Client: The target is a DUF2513 domain-containing protein from Bacillota.

Target sequence: MIDVFNTEFELLLRILLILNSSGIKKVSSDRIAAIDFITVYGKDFGVSDHNLHGDNDFRFSEFTCRRDLITKAIKTLVIDGLVKVTCLKTGFFYSISDTGRKYCSKFNNTYADAYSAIVENTLTYIDKTSDRYLANQINSYSIIALQG

Starting binder: MISEDERERLIKRFYRQVVEILEEYPEKKREFKRAYRKYRKRLLNKDDKEDVAKFFQNLAYEVLDLDEDDGKAYREVNERLSKILSEQ

Modelled complex:
């Protein structure tokens, strides 16, 4: 069932759910990518009892390929008015719009429910962790996985 | 709420400001004009001047493919549109 919408719709939905759970906080694209990865593979990071995309041997390769897709998805969400963009000296940051929050409240779907529940744990896990530290941790895991 | 005439005047003015900033980026200027034609009907649903400005800010973000750490053109769009909003 989820496979019919797996690539584009699923990523758009996950980004919206991350930002909806983040409230009024403004989040960089790097942090969005890290939150999505940790949430999807939540067992690996201790934030869930299982990995939402299974125990795929290529999960760390998936992270390295996903950055362009996330940027494209964010642009779609911004032009559709579901995500707000703020440009600071340190880069672009994103937050959910009122329209985006309303859109999230209309989802009634098992994957969205499971993802949202794990996102709350992910946000707690990373609450005091910098964007740079998170990116380095995931990159380190990706390098180790590729070498093994 | 803004009148239809005020909305049209703001649209022309905001459009010109974005195009002017993008003169240094000819490919992005072309992409902006194309994106404007694609999405311009959404302006009919905008009820206040801030929403009209946000349309152009979002459209500029859509076509700007600059490094996320260097958003100079996007910030200049925001600054110019904000100045126009504060006049009205």
């Amino acid at each position: 069932m989820i496979d019919v919408f797996n690539t584009e719709f699923e990523l758009l939905l996950r980004i919206l759910l991350i930002l909806n759970s983040s409230g009024i906080k403004k989040v960089s694209s790097d942090r969005i990518a890290a939150i999505d990865f940790i949430t999807v593979y939540g067992k690996d990071f201790g934030v869930s009892d299982h990995n939402l995309h299974g125990d795929n041997d290529f999960r760390f390769s998936e992270f390295t390929c996903r950055r362009d897709l996330i940027t494209k998805a964010i642009k779609t969400l911004v032009i559709d008015g579901l995500v707000k963009v703020t440009c600071l000296k340190t880069g672009f940051f994103y937050s959910i719009s009122d329209t985006g929050r309303k859109y999230c409240s209309k989802f009634n779907n098992t994957y969205a429910d499971a993802y949202s529940a794990i996102v709350e744990n992910t946000l707690t896990y990373i609450d005091k962790t910098s964007d740079r530290y998170l990116a380095n941790q995931i990159n380190s895991y990706s390098i180790i996985a590729l070498q093994g | 709420m803004i009148s239809e005439d005020e909305r049209e005047r703001l649209i022309k003015r905001f459009y010109r400001q974005v195009v002017e900033i993008l003169e240094e980026y000819p490919e992005k200027k072309r992409e902006f004009k194309r994106a404007y034609r694609k999405y311009r009907k959404r302006l009919l649903n905008k009820d206040d001047k801030e929403d009209v400005a946000k349309f152009f800010q979002n459209l500029a973000y859509e076509v700007l493919d600059l490094d996320e750490d260097d958003g100079k053109a996007y910030r200049e769009v925001n600054e110019r549109l904000s100045k126009i909003l504060s006049e009205q």

Consultant: All structures and binding outcomes here are computed predictions, not measurements.

Client: How does changing the binder's tyrosine 39 to isoleucine affect binding?

Consultant: It is predicted to erode binding. Position 39 is in helix 2, but neither version docks convincingly, so contacts cannot explain the decline. Tyr39 stays.

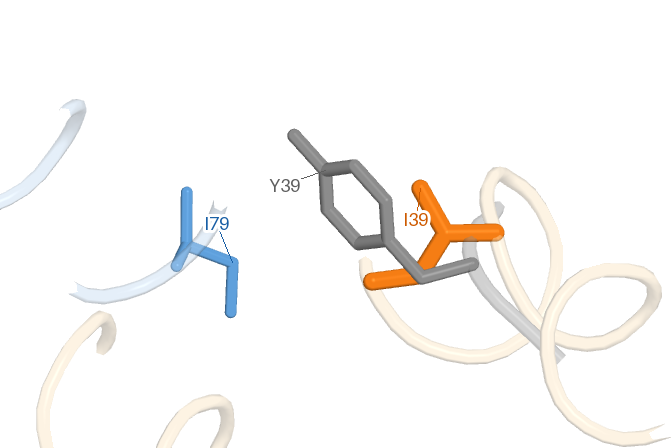
Tyrosine 39 to isoleucine near target Ile79, with the old side chain gray, the new one orange and target residues blue. Only one of the repeated predictions is pictured each time, with dashes for its possible hydrogen bonds; a bond that most other predictions lack is treated as absent in the text.

Client: Would it bind better or worse after glutamate 62 to aspartate?

Consultant: Far better, the predictions say. A credible complex appears, with the backbone of Asp62, in helix 3, hydrogen bonding to target Lys75. The charge is unchanged, so the shorter side chain may simply fit more easily. This becomes the best design so far.

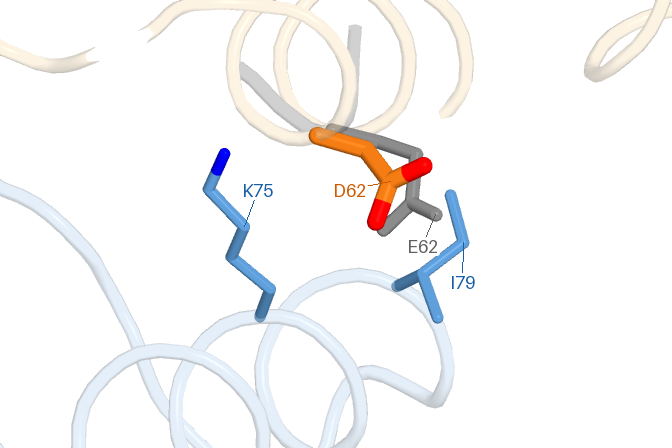
Glutamate 62 to aspartate, with target Lys75 and Ile79.

Client: If we swap glycine 71 to tyrosine, does the binder hold on differently?

Consultant: Yes, it is expected to lose hold. Gly71, in helix 4, only grazes target Cys87 and Phe92. Tyrosine rests against both, plus Lys89 and Gly91, and hydrogen bonds to the target backbone at Leu88 and Lys89. However, binder Asn58 and Leu59 lose target Ile79, and binder Tyr74 loses target Val85, which may outweigh those gains. Gly71 stays.

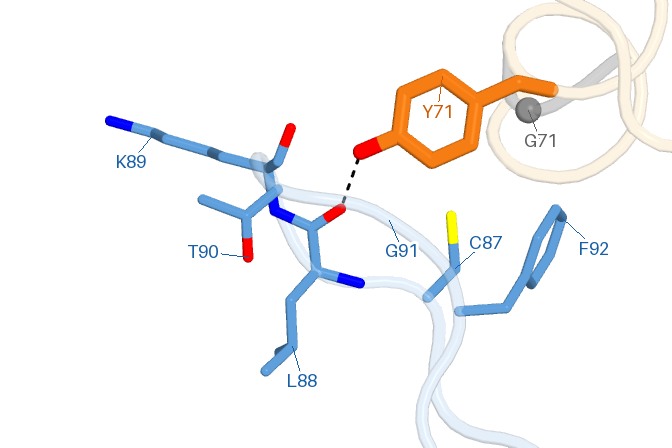
Glycine 71 to tyrosine, with target Cys87 through Phe92.

Client: Can tyrosine 74 to phenylalanine be regarded as beneficial?

Consultant: No, it is predicted to be highly detrimental. Tyr74, in helix 4, lies against target Val85, Cys87 and Phe92; with phenylalanine, no reliable complex emerges. Only the hydroxyl is removed, and the contacts don't show why it matters.

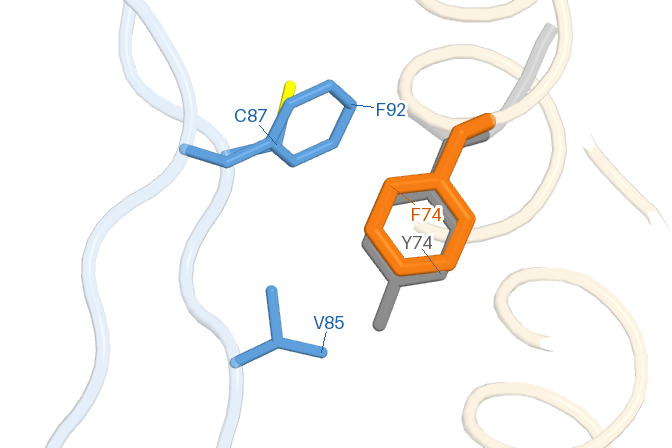
Tyrosine 74 to phenylalanine, with target Val85, Cys87 and Phe92.

Client: Which way does binding move with valine 63 to asparagine?

Consultant: Sharply downward, as modelled. Val63, in helix 3, just brushes target Lys75, yet asparagine leaves the docking uncertain. Perhaps a polar group here unsettles the binder's own packing.

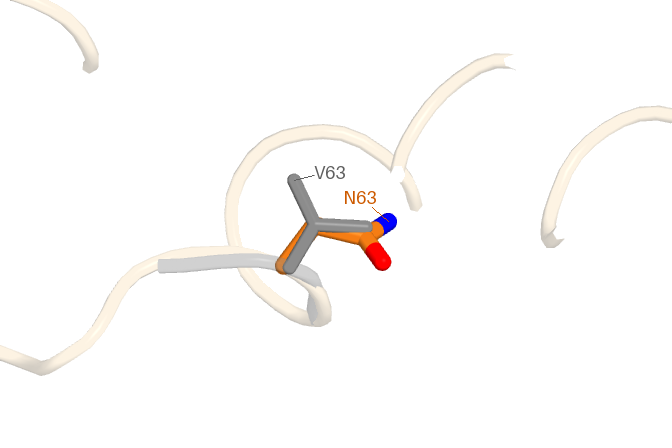
Valine 63 to asparagine, with no target residue close enough to draw.

Client: What does tyrosine 74 to methionine do to binding?

Consultant: Predicted binding erodes badly. The packing on target Val85, Cys87 and Phe92 gives way to an uncertain placement. Methionine and phenylalanine are both hydrophobic, so that property alone seems insufficient here. Tyr74 stays.

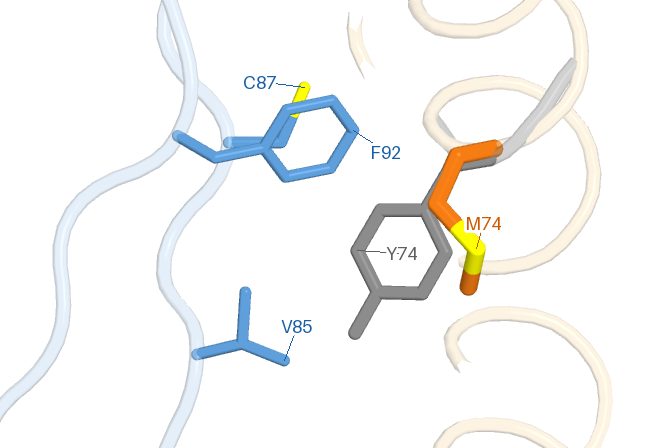
Tyrosine 74 to methionine, laid onto the earlier design's pose, with target Val85, Cys87 and Phe92.

Client: Is binding better or worse after tyrosine 61 to threonine?

Consultant: Much worse, by prediction. Tyr61, in helix 3, nestles among target Lys75, Val78, Val85, Phe92 and Tyr94, and hydrogen bonds to Tyr94. The variant has no dependable binding mode. Threonine keeps a hydroxyl but is probably too short to span this patch.

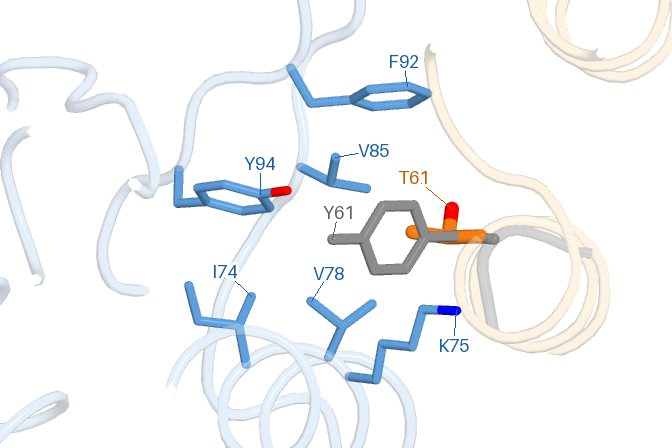
Tyrosine 61 to threonine, laid onto the earlier design's pose, with target Lys75, Val78, Val85, Phe92 and Tyr94.

Client: Does the hold change if we swap arginine 42 to asparagine?

Consultant: Yes, the computed hold is far weaker. From helix 2, Arg42 forms a salt bridge with target Asp80 and hydrogen bonds to the backbone of target Ile79. Short, neutral asparagine cannot make that bridge, which may be why the complex becomes uncertain.

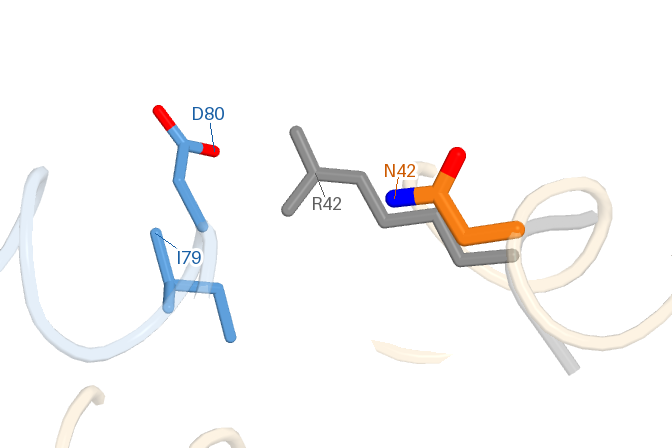
Arginine 42 to asparagine, with target Ile79 and Asp80.

Client: Is leucine 66 to glutamine beneficial for engaging the target?

Consultant: Yes, it is predicted to be. Leu66, in the loop after helix 3, leans on target Phe92. Glutamine keeps that contact and adds a hydrogen bond to target Tyr94, so its amide seems to suit the polar edge of this aromatic patch. This is now the best design so far.

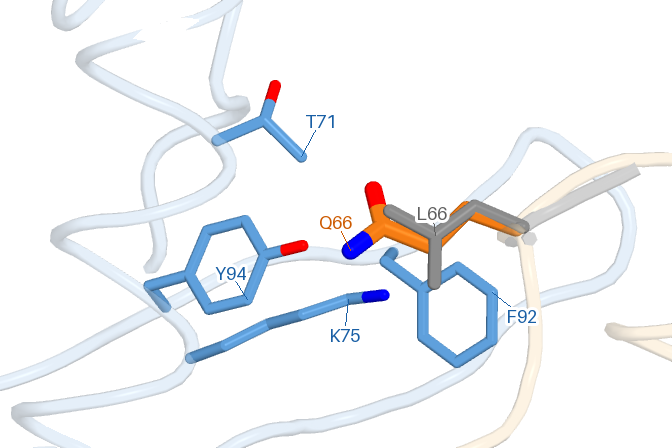
Leucine 66 to glutamine, with target Thr71, Lys75, Phe92 and Tyr94.

Client: For tyrosine 61 to leucine, what is the direction of any change?

Consultant: Steeply downward in the predictions, with no trustworthy complex. Leucine is hydrophobic, but lacks the ring that spreads across target Val78, Val85 and Phe92, and cannot hydrogen bond to target Tyr94. Either loss could matter.

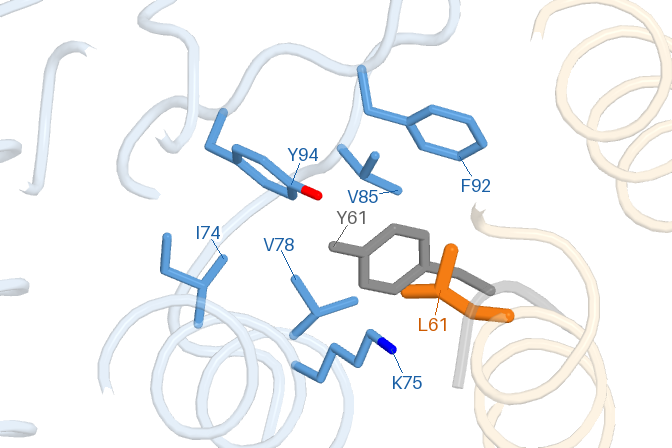
Tyrosine 61 to leucine, with target Lys75, Val78, Val85, Phe92 and Tyr94.

Client: How does the binder's arginine 75 to lysine change binding?

Consultant: It erodes modelled binding. Both side chains reach from helix 4 to target Cys87, but only arginine hydrogen bonds to the backbone of target Leu88. Positive charge alone apparently cannot replace its longer, forked tip. Arg75 stays.

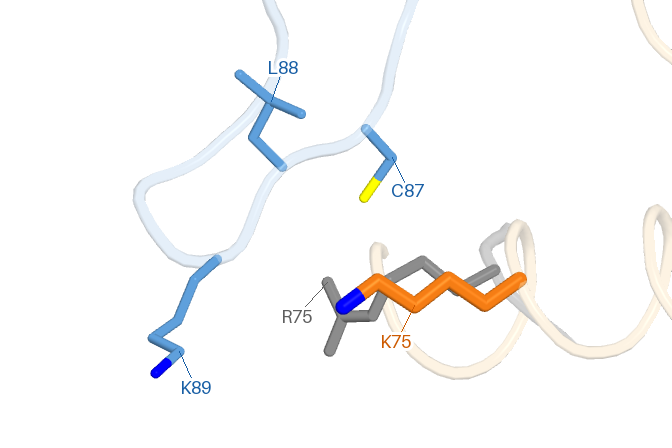
Arginine 75 to lysine, with target Cys87, Leu88 and Lys89.

Client: Would binding be better or worse after aspartate 65 to glutamate?

Consultant: Neither; it is expected to be similar. This loop residue trades a glancing contact with target Lys75 for packing on target Phe92, with no evident gain. Asp65 stays.

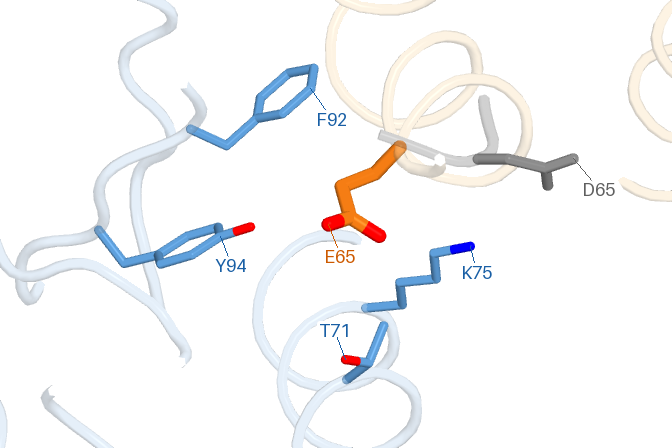
Aspartate 65 to glutamate, with target Thr71, Lys75, Phe92 and Tyr94.

Client: If we swap tyrosine 61 to glutamate, is the hold any different?

Consultant: Yes, it is predicted to loosen greatly, and the docking is again unreliable. Glutamate brings a charge to the largely nonpolar patch around target Val78, Val85 and Phe92. Together with threonine and leucine, it suggests a need for tyrosine's large ring, perhaps with its hydroxyl.

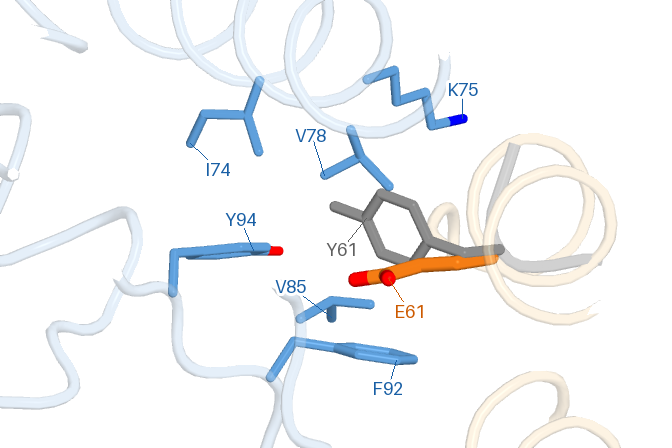
Tyrosine 61 to glutamate, laid onto the earlier design's pose, with target Lys75, Val78, Val85, Phe92 and Tyr94.

Client: Can glutamine 66 to methionine be considered beneficial?

Consultant: No, it is computed to be detrimental. Methionine still touches target Phe92 but loses the hydrogen bond to target Tyr94. Leucine lacks it too, supporting a preference for a polar tip. Gln66 stays.

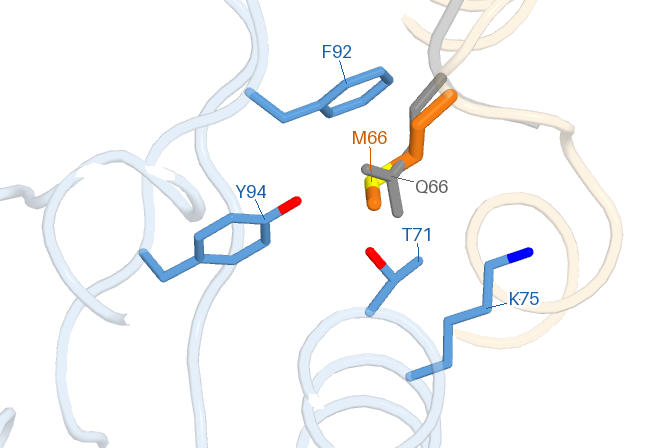
Glutamine 66 to methionine, with target Thr71, Lys75, Phe92 and Tyr94.

Client: Which way does binding move with glycine 71 to tyrosine, now that Gln66 is present?

Consultant: Strongly upward, according to the predictions. Where glycine skims the surface, the ring covers target Cys87, Gly91 and Phe92. This time it makes no hydrogen bonds to the target backbone, and the other contacts survive. The two tyrosine variants differ only at position 66, so glutamine may let the ring settle without displacing the rest. This becomes the best design so far.

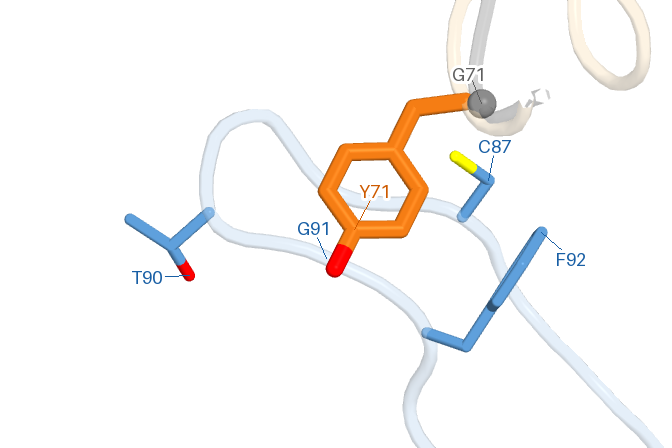
Glycine 71 to tyrosine, with target Cys87, Thr90, Gly91 and Phe92.

Client: What does aspartate 62 to valine do to binding?

Consultant: It leaves predicted binding about as is. Valine keeps the backbone hydrogen bond to target Lys75 and adds packing on Lys75 and Ile79. Negative charge thus seems dispensable; what both residues share is being shorter than glutamate. Asp62 stays.

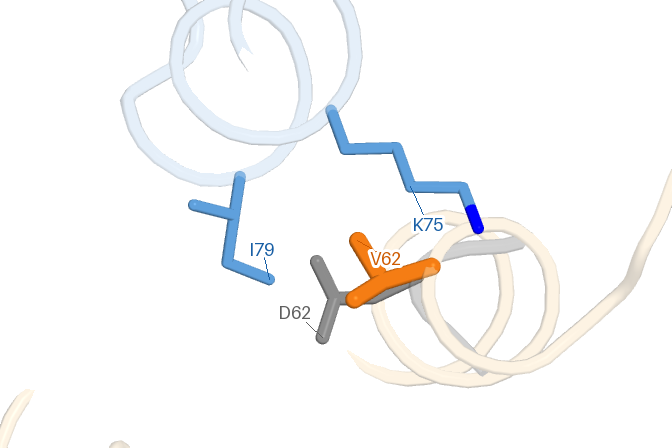
Aspartate 62 to valine, with target Lys75 and Ile79.

Client: Would it bind better or worse after phenylalanine 55 to tyrosine?

Consultant: Neither; the modelled binding is similar. Phe55, in helix 3, has no lasting contact with the target. Tyrosine reaches target Ile79, but binder Tyr74 loses target Val85, and the two changes may cancel. Phe55 stays.

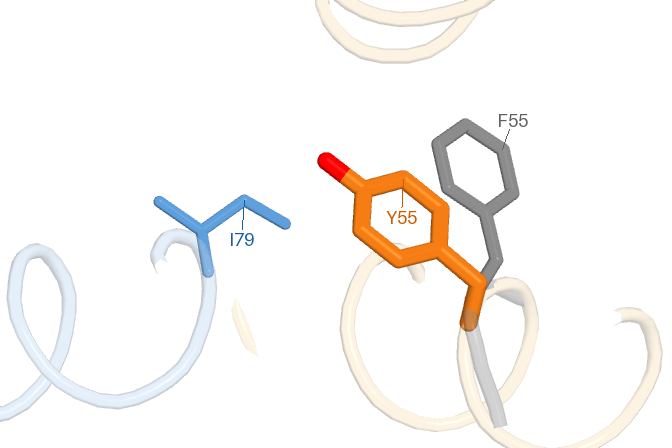
Phenylalanine 55 to tyrosine, with target Ile79.

Client: Which design is best overall?

Consultant: The one combining glutamate 62 to aspartate, leucine 66 to glutamine and glycine 71 to tyrosine. It is predicted to bind far better than the start, with a confidently modelled interface.

Final binder: MISEDERERLIKRFYRQVVEILEEYPEKKREFKRAYRKYRKRLLNKDDKEDVAKFFQNLAYDVLDQDEDDYKAYREVNERLSKILSEQ

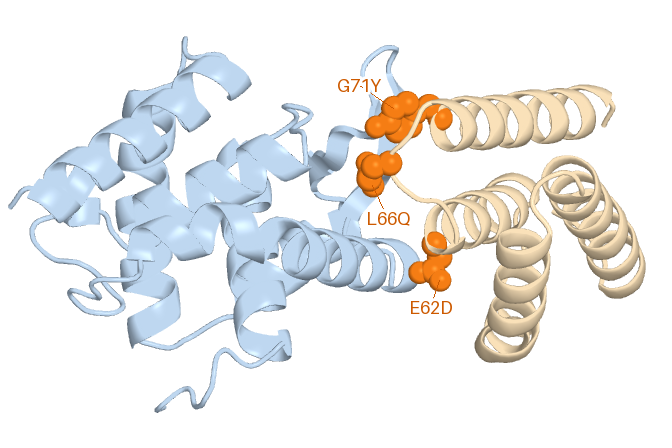
The whole final complex, with the target pale blue, the binder pale orange and side chains that differ from the start as orange spheres.

Client: What does this target want from a binder?

Consultant: The predictions favor tyrosines on its largely hydrophobic face. Binder Tyr61 bridges the helix bearing Lys75 and Val78 and the strands bearing Val85, Phe92 and Tyr94. Binder Tyr74 and Tyr71 cover target Cys87 and Phe92, though Tyr71 helps only alongside Gln66. Glutamine is preferred there even though its hydrogen bond to target Tyr94 is not seen in the final complex.

Around that core, they favor arginine at binder position 42, paired with target Asp80, and at 75, against target Cys87. Binder Tyr39, Asn58 and Leu59 surround target Ile79, while the binder's backbone at 62 and 64 hydrogen bonds to target Lys75. Position 62 seems to need a compact side chain, and 55 and 65 tolerate the conservative substitutions tried.

The predictions argue against replacing Tyr61 or Tyr74, shortening either arginine, or putting isoleucine at 39, asparagine at 63 or a nonpolar side chain at 66. Extra contacts bring no predicted gain here when they cost existing ones.